Target: thioredoxin-dependent peroxiredoxin from a bacterium: MNFPFTNGDKAFDFQLTDCLGKEWRLSDHSGKLVCLYFARGEYCPTTRGEFAYFNAFARLFKKMNCEFVFVVNGGRAEHAKFAKDLRIALPILVDDDGAIGEKYGIYGVNHNDMKRDDYKNYIAPGVYLIDVEGEISAFWLASAPRGLPSPESILGILGYAEHNNGKY

Starting antibody, heavy and light variable chains, each numbered sequentially as shown: VH: EVQLQQSGTVLARPGASVKMSCKASGYDFEIFTIHWVKQRPGQGLEWIGTIFPELGITSYNQKFKGKAKLTAVTSASTAYMEVSSLTNEDSAVYYCTRGFGGVAYPEDYWGQGTSVTVSS VL: DVLMTQTPLSLPVSLGDQASISCRSSQSDLYSNVLNFVEWYLQKPGQSPKLLIYKTSKRASGVPDRFSGSGSGTDFTLKISRVEAEDLGVYYCFQAIYGPTFGGGTKLEIK

The predicted pose of the binder on its target:
């Protein structure tokens, strides 16, 4: 798997609309820490538990000057209902055509013969941490569900950055 | 100054439960996490679980789910751990330690430990 | 779950020797550019553990500069350039990225 970034690279700017219709642009959050969680989405039962668990930390992420967002590959109406039913406060951005995920190397896992439609149905989740200057400081691309950091681990890392002038 | 004061030694019978305390002072109890760590005699350190007092959220080592229960009373700046269905394997020193998320940034603070002995 | 394997289990030294302790993470199936957040603790007999190193290589407050940490990926090392009597005890590595996990410990003791 080719990583699209090296340590210190600027994150690719992008704009998406969340599942509730609000616009979100990465460059609008300069001066904040940013966590992008590229996830399989509401249709995966494991993801539901993870979204709820991360959402329980929403206030602490804000205290760490962190903008935390989920990014999913479609299902806008389904994710809107999910967010309302579970009272998810963290934005769920919808990447309808998978173009943003692909730029971040998330959705292109090992696809020599995979068709575009098969690609939508197989998503390797990943997490990116972006510093206050928009530079990628860490990322995790999971080949299995257990390869991603927990919210408590992310919070600890954010704490270091917050007390180090927004740099990891 | 930051201190974590743990409750005293416990002598217990098999099958009983023990609830021990960790009283924090000298810092904002809600902002930081409390981790609980087990150490059996002559053995290493083992993470039991973490409580986030502001959120009331707990996270457990899978090995200790159902065995340990973490709680906190924020107004008293006190964290608690209850260990149930005690066996000889639960005889240990139990530490509480302050963290921030999962890390000890950049200074650590530990309680003095609570010794639990389970005997028939 | 991630295992943290320390070697050696026991490290006998003479005062003034150099000492080196290794810690390996069992993380095997993750593609990442992960920041290194390994911590090292010293536990002296009858005492609670005390932080020596955080963020893989940063010394905690009051820790002498004879202690140094290094490493990346899955392999981490604690070095003591000149062992003193106050350094004797059990050393533990620790990481919390993939759930909090202590290494098994390395006892630093006099030959």
């Amino acid at each position: 798997m080719n990583f699209p970034f090296t340590n210190g690279d600027k994150a690719f700017d992008f704009q998406l609309t969340d599942c509730l219709g609000k616009e979100w642009r990465l460059s609008d959050h300069s001066g904040k820490l940013v966590c992008l969680y590229f996830a399989r989405g509401e249709y995966c039962p494991t993801t539901r538990g993870e979204f709820a668990y991360f959402n329980a930390f929403a206030r602490l992420f804000k205290k760490m000057n962190c903008e935390f967002v989920f990014v999913v590959n479609g299902g806008r109406a389904e994710h809107a209902k999910f967010a309302k039913d579970l009272r998810i406060a963290l934005p769920i951005l919808v990447d309808d055509d998978g173009a943003i995920g692909e730029k971040y190397g998330i959705y292109g896992v090992n696809h020599n013969d995979m068709k575009r439609d098969d690609y939508k149905n197989y998503i390797a989740p990943g997490v990116y941490l972006i510093d206050v200057e928009g530079e990628i400081s860490a990322f995790w691309l999971a080949s299995a569900p257990r390869g991603l950091p927990s919210p408590e681990s992310i919070l600890g890392i954010l704490g270091y950055a917050e007390h180090n002038n927004g740099k990891y | 100054e930051v201190q974590l004061q743990q409750s005293g030694t416990v002598l217990a019978r098999p099958g009983a439960s023990v609830k021990m305390s960790c009283k924090a002072s000298g810092y904002d109890f809600e902002i930081f996490t409390i981790h609980w760590v087990k150490q059996r005699p002559g053995q290493g350190l083992e993470w039991i679980g973490t409580i986030f007092p502001e959120l009331g959220i707990t996270s457990y080592n899978q090995k200790f789910k159902g065995k340990a229960k973490l709680t906190a009373v924020t107004s008293a700046s006190t964290a608690y751990m209850e260990v149930s269905s005690l066996t000889n394997e639960d005889s240990a020193v139990y530490y509480c330690t302050r963290g921030f998320g999962g890390v000890a940034y950049p200074e650590d603070y530990w309680g003095q430990g609570t010794s639990v002995t389970v005997s028939s | 779950d991630v295992l943290m394997t320390q070697t050696p289990l026991s490290l006998p030294v003479s005062l003034g020797d150099q000492a080196s302790i290794s810690c390996r993470s069992s993380q095997s199936d993750l593609y990442s550019n992960v920041l290194n957040f390994v911590e090292w603790y010293l536990q002296k007999p009858g005492q609670s553990p005390k932080l020596l190193i955080y963020k893989t290589s940063k010394r905690a407050s009051g820790v002498p500069d004879r202690f140094s940490g290094s490493g990346s990926g899955t392999d981490f090392t604690l070095k003591i350039s000149r062992v003193e009597a106050e350094d004797l005890g059990v050393y533990y590595c620790f990481q919390a990225i993939y759930g909090p996990t202590f290494g098994g410990g390395t006892k630093l003791e006099i030959k």

Everything below is computed, not measured: the structures are predicted, and an interface score from a structure prediction model, not a laboratory assay, decides whether a variant counts as better or worse.

## Variant 1: light-chain 31, 35, 54 and 96

The substitutions are light-chain Y31->F + L35->F + Y54->R + A96->N. This variant underperforms in silico by a wide margin, so the starting design stays the best design so far. In that design, Y31 in CDR-L1 packs on target F3 and pairs backbone to backbone with L141. Framework Y54 packs on target Y160, and the backbone of A96 in CDR-L3 hydrogen-bonds to S153. L35 has no steady target contact. The variant yields no trustworthy pose, so its new contacts cannot be read. One likely contributor is R54, which puts a charged chain where an aromatic ring had lain against Y160.

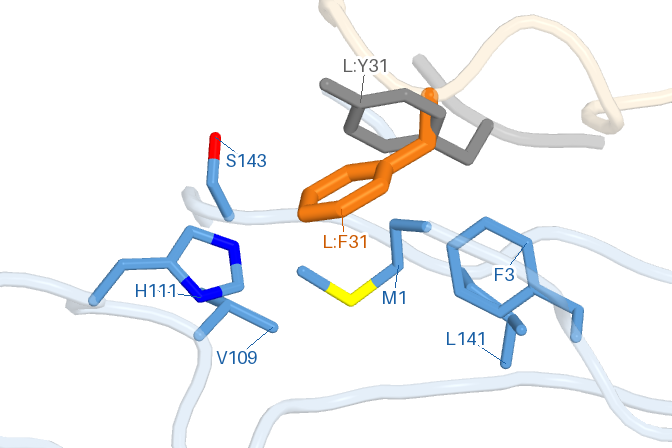
Light-chain Y31->F near target M1, F3, V109, H111, L141 and S143, with the old side chain gray, the new one orange and the target blue. Only one of the repeated predictions is pictured each time, with dashes for its possible hydrogen bonds; the discussion ignores those that don't recur across predictions.

## Variant 2: heavy-chain 100, 102 and 105, light-chain 30

Here heavy-chain F100->S + G102->A + Y105->R joins light-chain L30->I. Computed binding goes down, and the starting design is kept. Its F100 and Y105, both in CDR-H3, pack on M64 and G159 and on Y160 and H163 respectively. In the variant, S100 only grazes Y160 and R105 finds no lasting partner. A102 makes slight contact with S137, I157 and Y160, while I30 in CDR-L1 loses the faint touch L30 had on L141 and A142. The whole pose also shifts. Losing two aromatic rings from CDR-H3 probably weakens its hold on this surface.

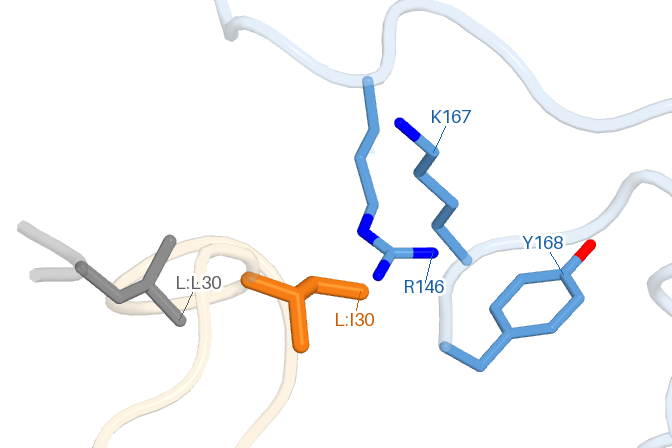
Light-chain L30->I near target R146, K167 and Y168, with the old binder laid onto the new pose.

## Variant 3: light-chain 33 and 54

This variant carries light-chain N33->T + Y54->V. It is far inferior by the score, and the starting design remains in place. N33, in CDR-L1, packs on target F139 and shares a backbone-backbone hydrogen bond with it; Y54 packs on Y160. No reliable pose emerges for T33 or V54. Valine is smaller than tyrosine and has no ring, which may leave Y160 poorly covered, but the effect of T33 cannot be separated from that of V54.

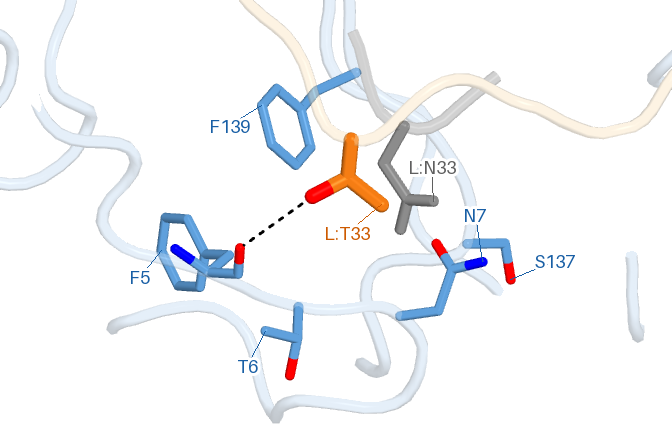
Light-chain N33->T near target F5, T6, N7, S137 and F139.

## Variant 4: heavy-chain 101, 102 and 105, light-chain 54

The substitutions are heavy-chain G101->T + G102->T + Y105->F with light-chain Y54->N. The modelled interface deteriorates badly, and the starting design is still the one to beat. G101 and G102 sit in CDR-H3 and lie lightly against the target, G101 near E152, L155 and G156, G102 near E152. Y105 packs on Y160 and H163, and light-chain Y54 on Y160. The model does not settle on a dependable pose for the variant. Two threonines add bulk where glycine has no side chain, which plausibly disturbs the loop, though the other substitutions may contribute.

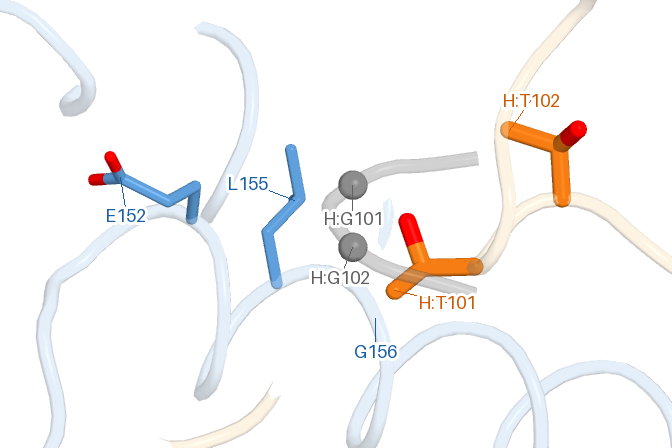
Heavy-chain G101->T and G102->T near target E152, L155 and G156, with the variant laid onto the earlier design's pose.

## Variant 5: heavy-chain 105 and light-chain 98

Heavy-chain Y105->N is combined with light-chain Y98->L. The pair greatly underperforms in silico, leaving the starting design as the reference. Y105 packs on Y160 and H163. Y98, in CDR-L3, packs on target W140 and hydrogen-bonds to it. The variant's pose is too uncertain to show what replaces these contacts. Both substitutions remove an aromatic ring, and leucine cannot form a side-chain hydrogen bond either, so weaker contact at both places is a reasonable inference.

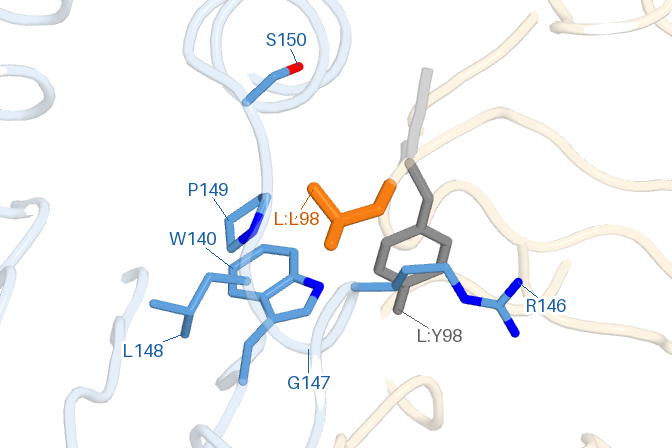
Light-chain Y98->L near target W140, R146, G147, L148, P149 and S150.

## Variant 6: heavy-chain 55 and 104

This variant brings heavy-chain L55->V + A104->G. It outperforms the starting design in silico and becomes the best design so far, so V55 and G104 are carried forward. V55, in CDR-H2, still packs on target F57 and L60, as leucine did. Position 104, in CDR-H3, has no steady target contact before or after. Elsewhere, the backbone of heavy-chain E54 gains a hydrogen bond to R59. The smaller valine may let CDR-H2 settle closer to the helix, but nothing here separates its effect from that of G104.

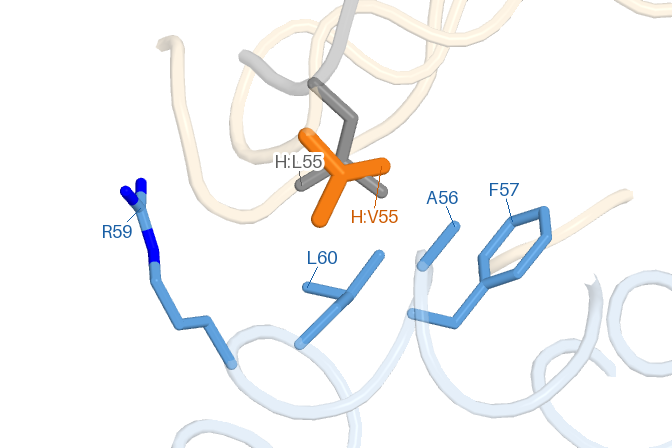
Heavy-chain L55->V near target A56, F57, R59 and L60.

## Variant 7: heavy-chain 101 and light-chain 31

Heavy-chain G101->A is paired with light-chain Y31->D. Computed binding drops steeply, so the design with V55 and G104 is retained. In it, G101 brushes E152, L155 and G156, while Y31 packs on L141. Neither A101 nor D31 can be placed with confidence. Aspartate trades a ring for a negative charge, a poor match for greasy L141, but A101 could equally be responsible.

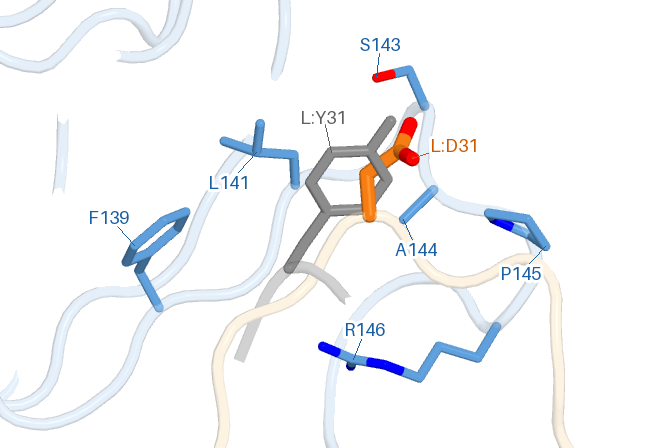
Light-chain Y31->D near target F139, L141, S143, A144, P145 and R146, with the variant laid onto the earlier design's pose.

## Variant 8: heavy-chain 55 and 105, light-chain 34 and 37

The substitutions are heavy-chain V55->L + Y105->F and light-chain V34->I + F37->Y. By the score the variant is far inferior, and V55 stays. Before the change, V55 packs on F57 and L60, and Y105 on H163. V34 and F37, both in CDR-L1, pack on W140 and I157 and on I157 and Y160. No convincing pose is left to compare. The hydroxyl added at light-chain 37 may sit badly against hydrophobic I157, but the four substitutions cannot be told apart.

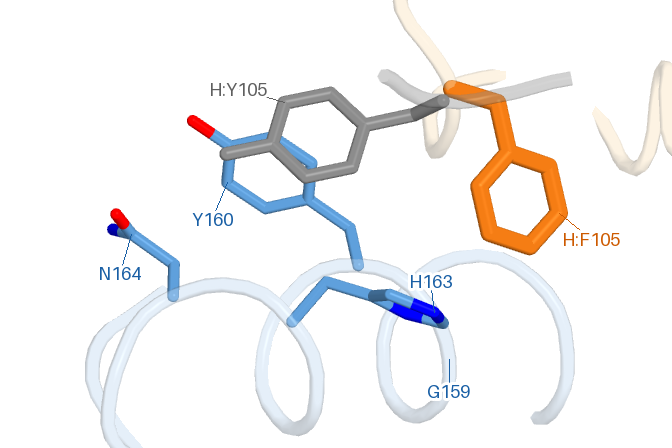
Heavy-chain Y105->F near target G159, Y160, H163 and N164.

## Variant 9: heavy-chain 103

Only one residue changes, heavy-chain V103->N in CDR-H3. The modelled interface improves, and N103 joins V55 and G104 in the new best design so far. Asparagine keeps valine's packing on G156 and Y160, and nearby heavy-chain E107 now packs on H163. Because the substitution stands alone, the predicted gain belongs to it. A polar side chain possibly suits this edge of the interface better than a greasy one.

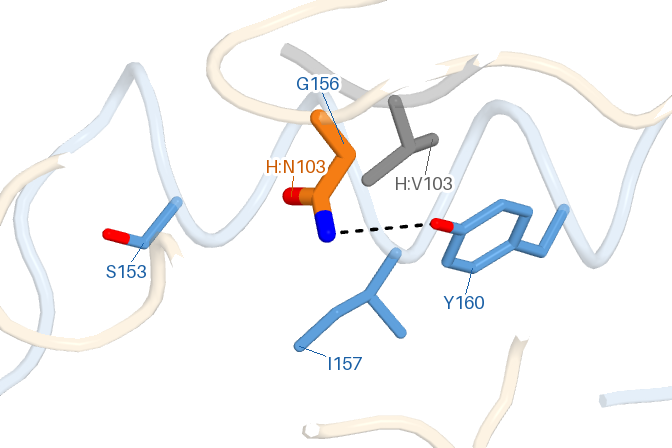
Heavy-chain V103->N near target S153, G156, I157 and Y160.

## Variant 10: heavy-chain 34

Another single substitution, heavy-chain I34->M, falls in CDR-H1. It is much weaker in silico, and I34 is kept. Isoleucine has no steady target contact here, and the variant gives no pose worth reading. The contacts therefore do not explain the drop. Methionine's longer, more flexible chain might disturb the binder's own packing, which is only an inference.

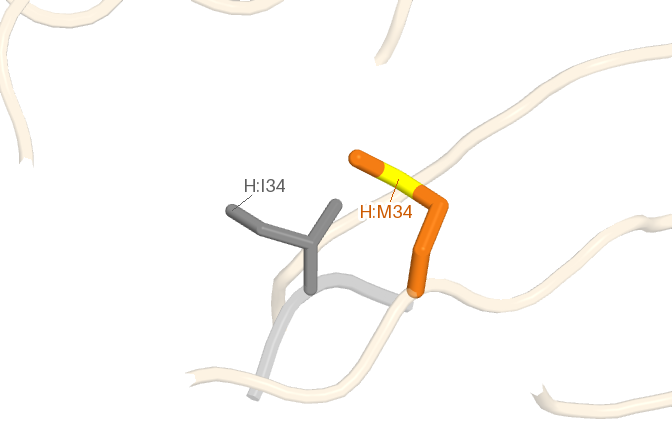
Heavy-chain I34->M, with no target residue close enough to be drawn.

## Variant 11: heavy-chain 106 and light-chain 97

Heavy-chain P106->L is made together with light-chain I97->V. The result is far inferior by the score, and the design with N103 remains the best so far. P106, in CDR-H3, packs on Y160 and H163; L106 holds no steady contact. In CDR-L3, V97 keeps the backbone hydrogen bond to S153 but loses isoleucine's packing on W140 and I157. N103 also comes away from G156 and Y160, and Y105 from H163. Proline is rigid and leucine is not, so a loosened CDR-H3 would fit these losses.

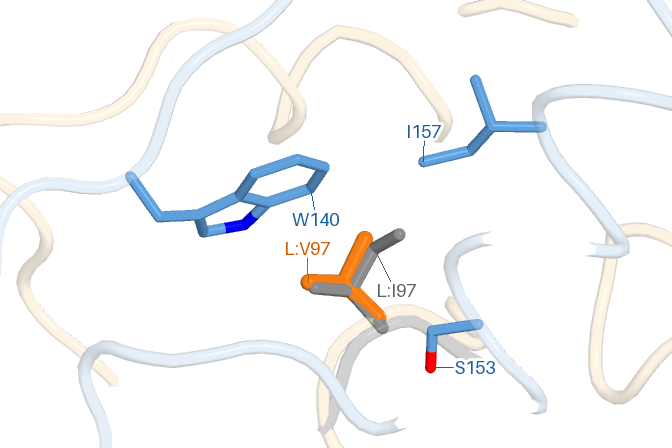
Light-chain I97->V near target W140, S153 and I157.

## Variant 12: heavy-chain 105 and light-chain 31

This variant has heavy-chain Y105->N + light-chain Y31->A. It underperforms heavily in silico and is not carried forward. In the best design so far, Y105 packs on G159 and H163, and Y31 on M1, L141 and S143. The prediction offers no firm pose for N105 or A31. Each replacement is smaller and lacks a ring, so lost packing at both ends of the interface is the likely problem, with the shares unknown.

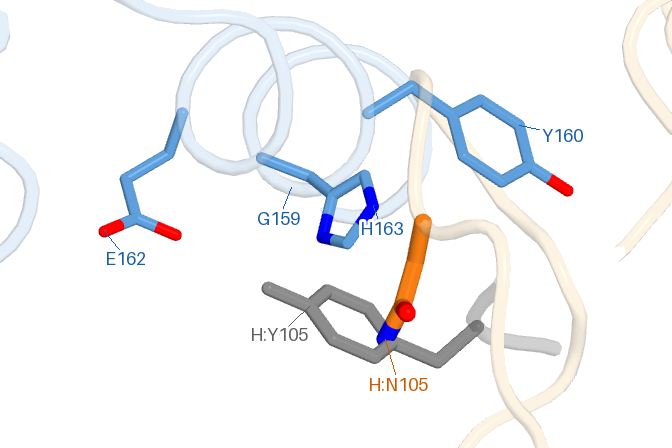
Heavy-chain Y105->N near target G159, Y160, E162 and H163, with the variant laid onto the earlier design's pose.

## Variant 13: heavy-chain 101

Heavy-chain G101->A is tested alone. Computed binding goes down sharply, and G101 stays. Glycine touches E152, L155 and G156 only lightly, and no sound pose is found with alanine. This isolates the substitution: A101 is enough by itself to spoil the prediction, so D31 in variant 7 cannot be judged. Even one methyl group may be too much here, or may cost the loop flexibility it needs.

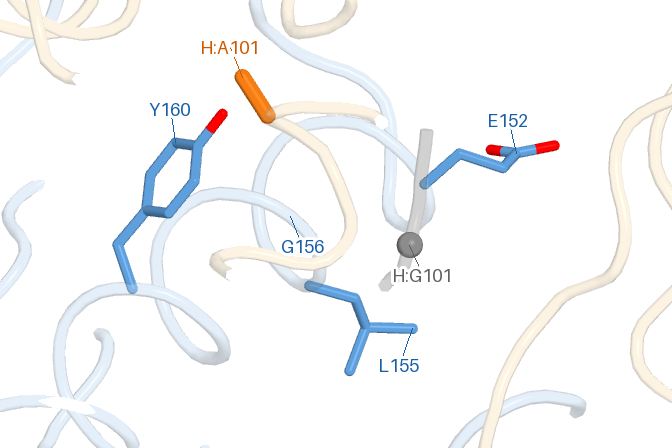
Heavy-chain G101->A near target E152, L155, G156 and Y160, with the variant laid onto the earlier design's pose.

## Variant 14: heavy-chain 107, light-chain 38, 96 and 97

Heavy-chain E107->M is combined with light-chain V38->L + A96->G + I97->V. The variant is superior by the score, and all four substitutions enter the best design so far. M107 gives up E107's packing on H163, and position 38 has no steady target contact either way. G96 now only skims S153. V97 keeps its backbone hydrogen bond to S153 and its packing on I157, but not that on W140. Heavy-chain F100 gains packing on E162 and H163. N103 leaves G156 and Y160 and takes up a backbone-backbone hydrogen bond with E152, one that G102 gives up. Less bulk at 96 and 97 may let the interface resettle, but no single substitution can be credited. V97 is evidently tolerable in this setting, which makes L106 the stronger suspect in variant 11.

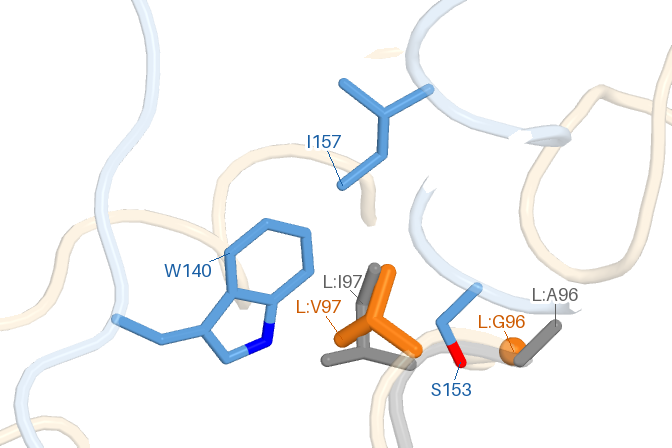
Light-chain I97->V and A96->G near target W140, S153 and I157.

## Variant 15: heavy-chain 105 and light-chain 37

The substitutions are heavy-chain Y105->N + light-chain F37->I. The modelled interface deteriorates severely, and both aromatic residues are retained. Y105 now packs on G156, G159, Y160 and H163 and hydrogen-bonds to H163; F37 packs on I157 and Y160. The variant's pose cannot be trusted. Asparagine is polar but has no ring to cover this surface, and isoleucine also lacks one, so lost aromatic packing is a fair inference for the pair.

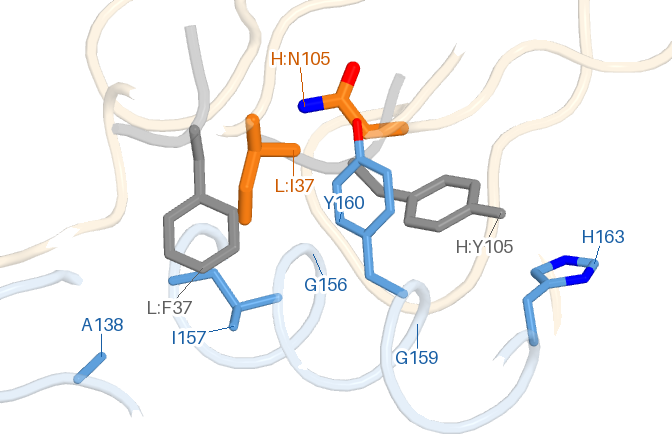
Heavy-chain Y105->N and light-chain F37->I near target A138, G156, I157, G159, Y160 and H163.

## Variant 16: heavy-chain 54 and 105

Heavy-chain E54->W is joined by Y105->L. The variant is greatly inferior by the score, and the design from variant 14 is kept. E54, in CDR-H2, forms salt bridges with R59 and K63, packs on L60 and K63, and hydrogen-bonds to R59 through its backbone. Y105 has the contacts described in variant 15. No credible pose replaces them. Tryptophan has no negative charge to offer the two basic residues, a likely loss, though L105 may matter as much.

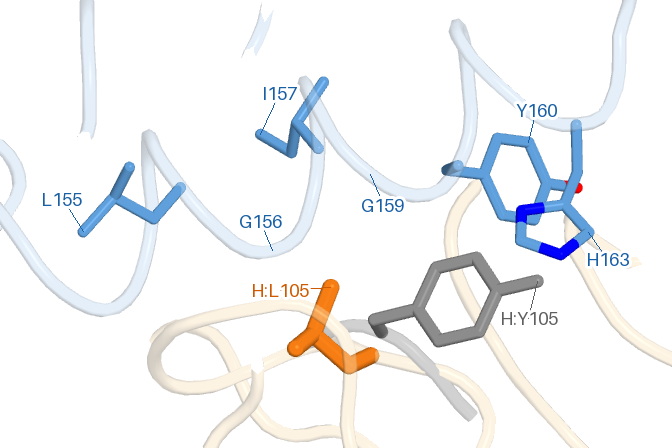
Heavy-chain Y105->L near target L155, G156, I157, G159, Y160 and H163.

## The best design overall

Variant 14 gives the best design overall, and by computation it is far superior to the start. It carries heavy-chain L55->V + V103->N + A104->G + E107->M and light-chain V38->L + A96->G + I97->V.

Final design, heavy and light variable chains: VH: EVQLQQSGTVLARPGASVKMSCKASGYDFEIFTIHWVKQRPGQGLEWIGTIFPEVGITSYNQKFKGKAKLTAVTSASTAYMEVSSLTNEDSAVYYCTRGFGGNGYPMDYWGQGTSVTVSS VL: DVLMTQTPLSLPVSLGDQASISCRSSQSDLYSNVLNFLEWYLQKPGQSPKLLIYKTSKRASGVPDRFSGSGSGTDFTLKISRVEAEDLGVYYCFQGVYGPTFGGGTKLEIK

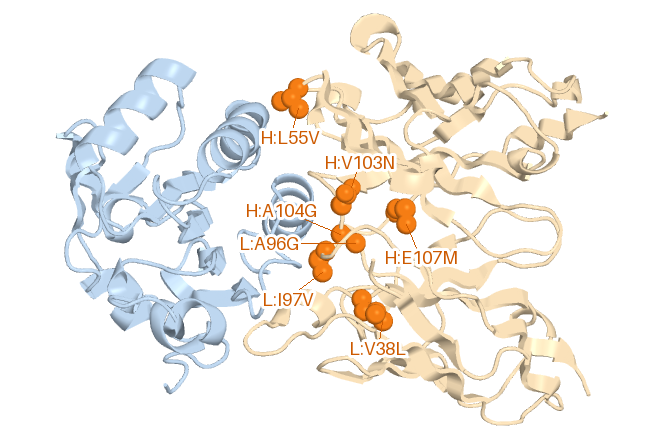
The whole final complex, with the target pale blue, the binder pale orange and the side chains that differ from the start shown as orange spheres.

## What this target wants from a binder

The predictions favor a negative charge from CDR-H2 facing target R59 and K63. Heavy-chain E54 supplies it, and E30 adds a salt bridge to K63. Beside them, compact hydrophobic residues at heavy-chain 55 and 57 suit F57. Valine at 55 appears in the better designs, though it was never tested alone.

In CDR-H3, the predictions favor aromatic residues at 100 and 105, over the surface formed by M64, G159, Y160 and H163. Every replacement of Y105 (F, N, L or R) sits in a variant that scores worse, always with other substitutions, so the warning is consistent but not isolated. G101 should stay glycine: alanine alone is enough to ruin the prediction. Asparagine at 103 is the one gain shown by itself. P106 is best left alone, with some doubt.

On the light chain, the predictions favor keeping Y31, N33, V34, F37, Y54 and Y98, which together cover F139, W140, L141, I157 and Y160. Substitutions at these positions all scored far worse, but never on their own. Valine at 97 is acceptable alongside the changes of variant 14.

What to avoid, then, is bulk at heavy-chain G101, the loss of aromatic rings facing Y160, H163 and W140, and the loss of the acid facing R59 and K63. Positions without target contact also need care, since heavy-chain I34->M fails in the model for reasons the interface does not show.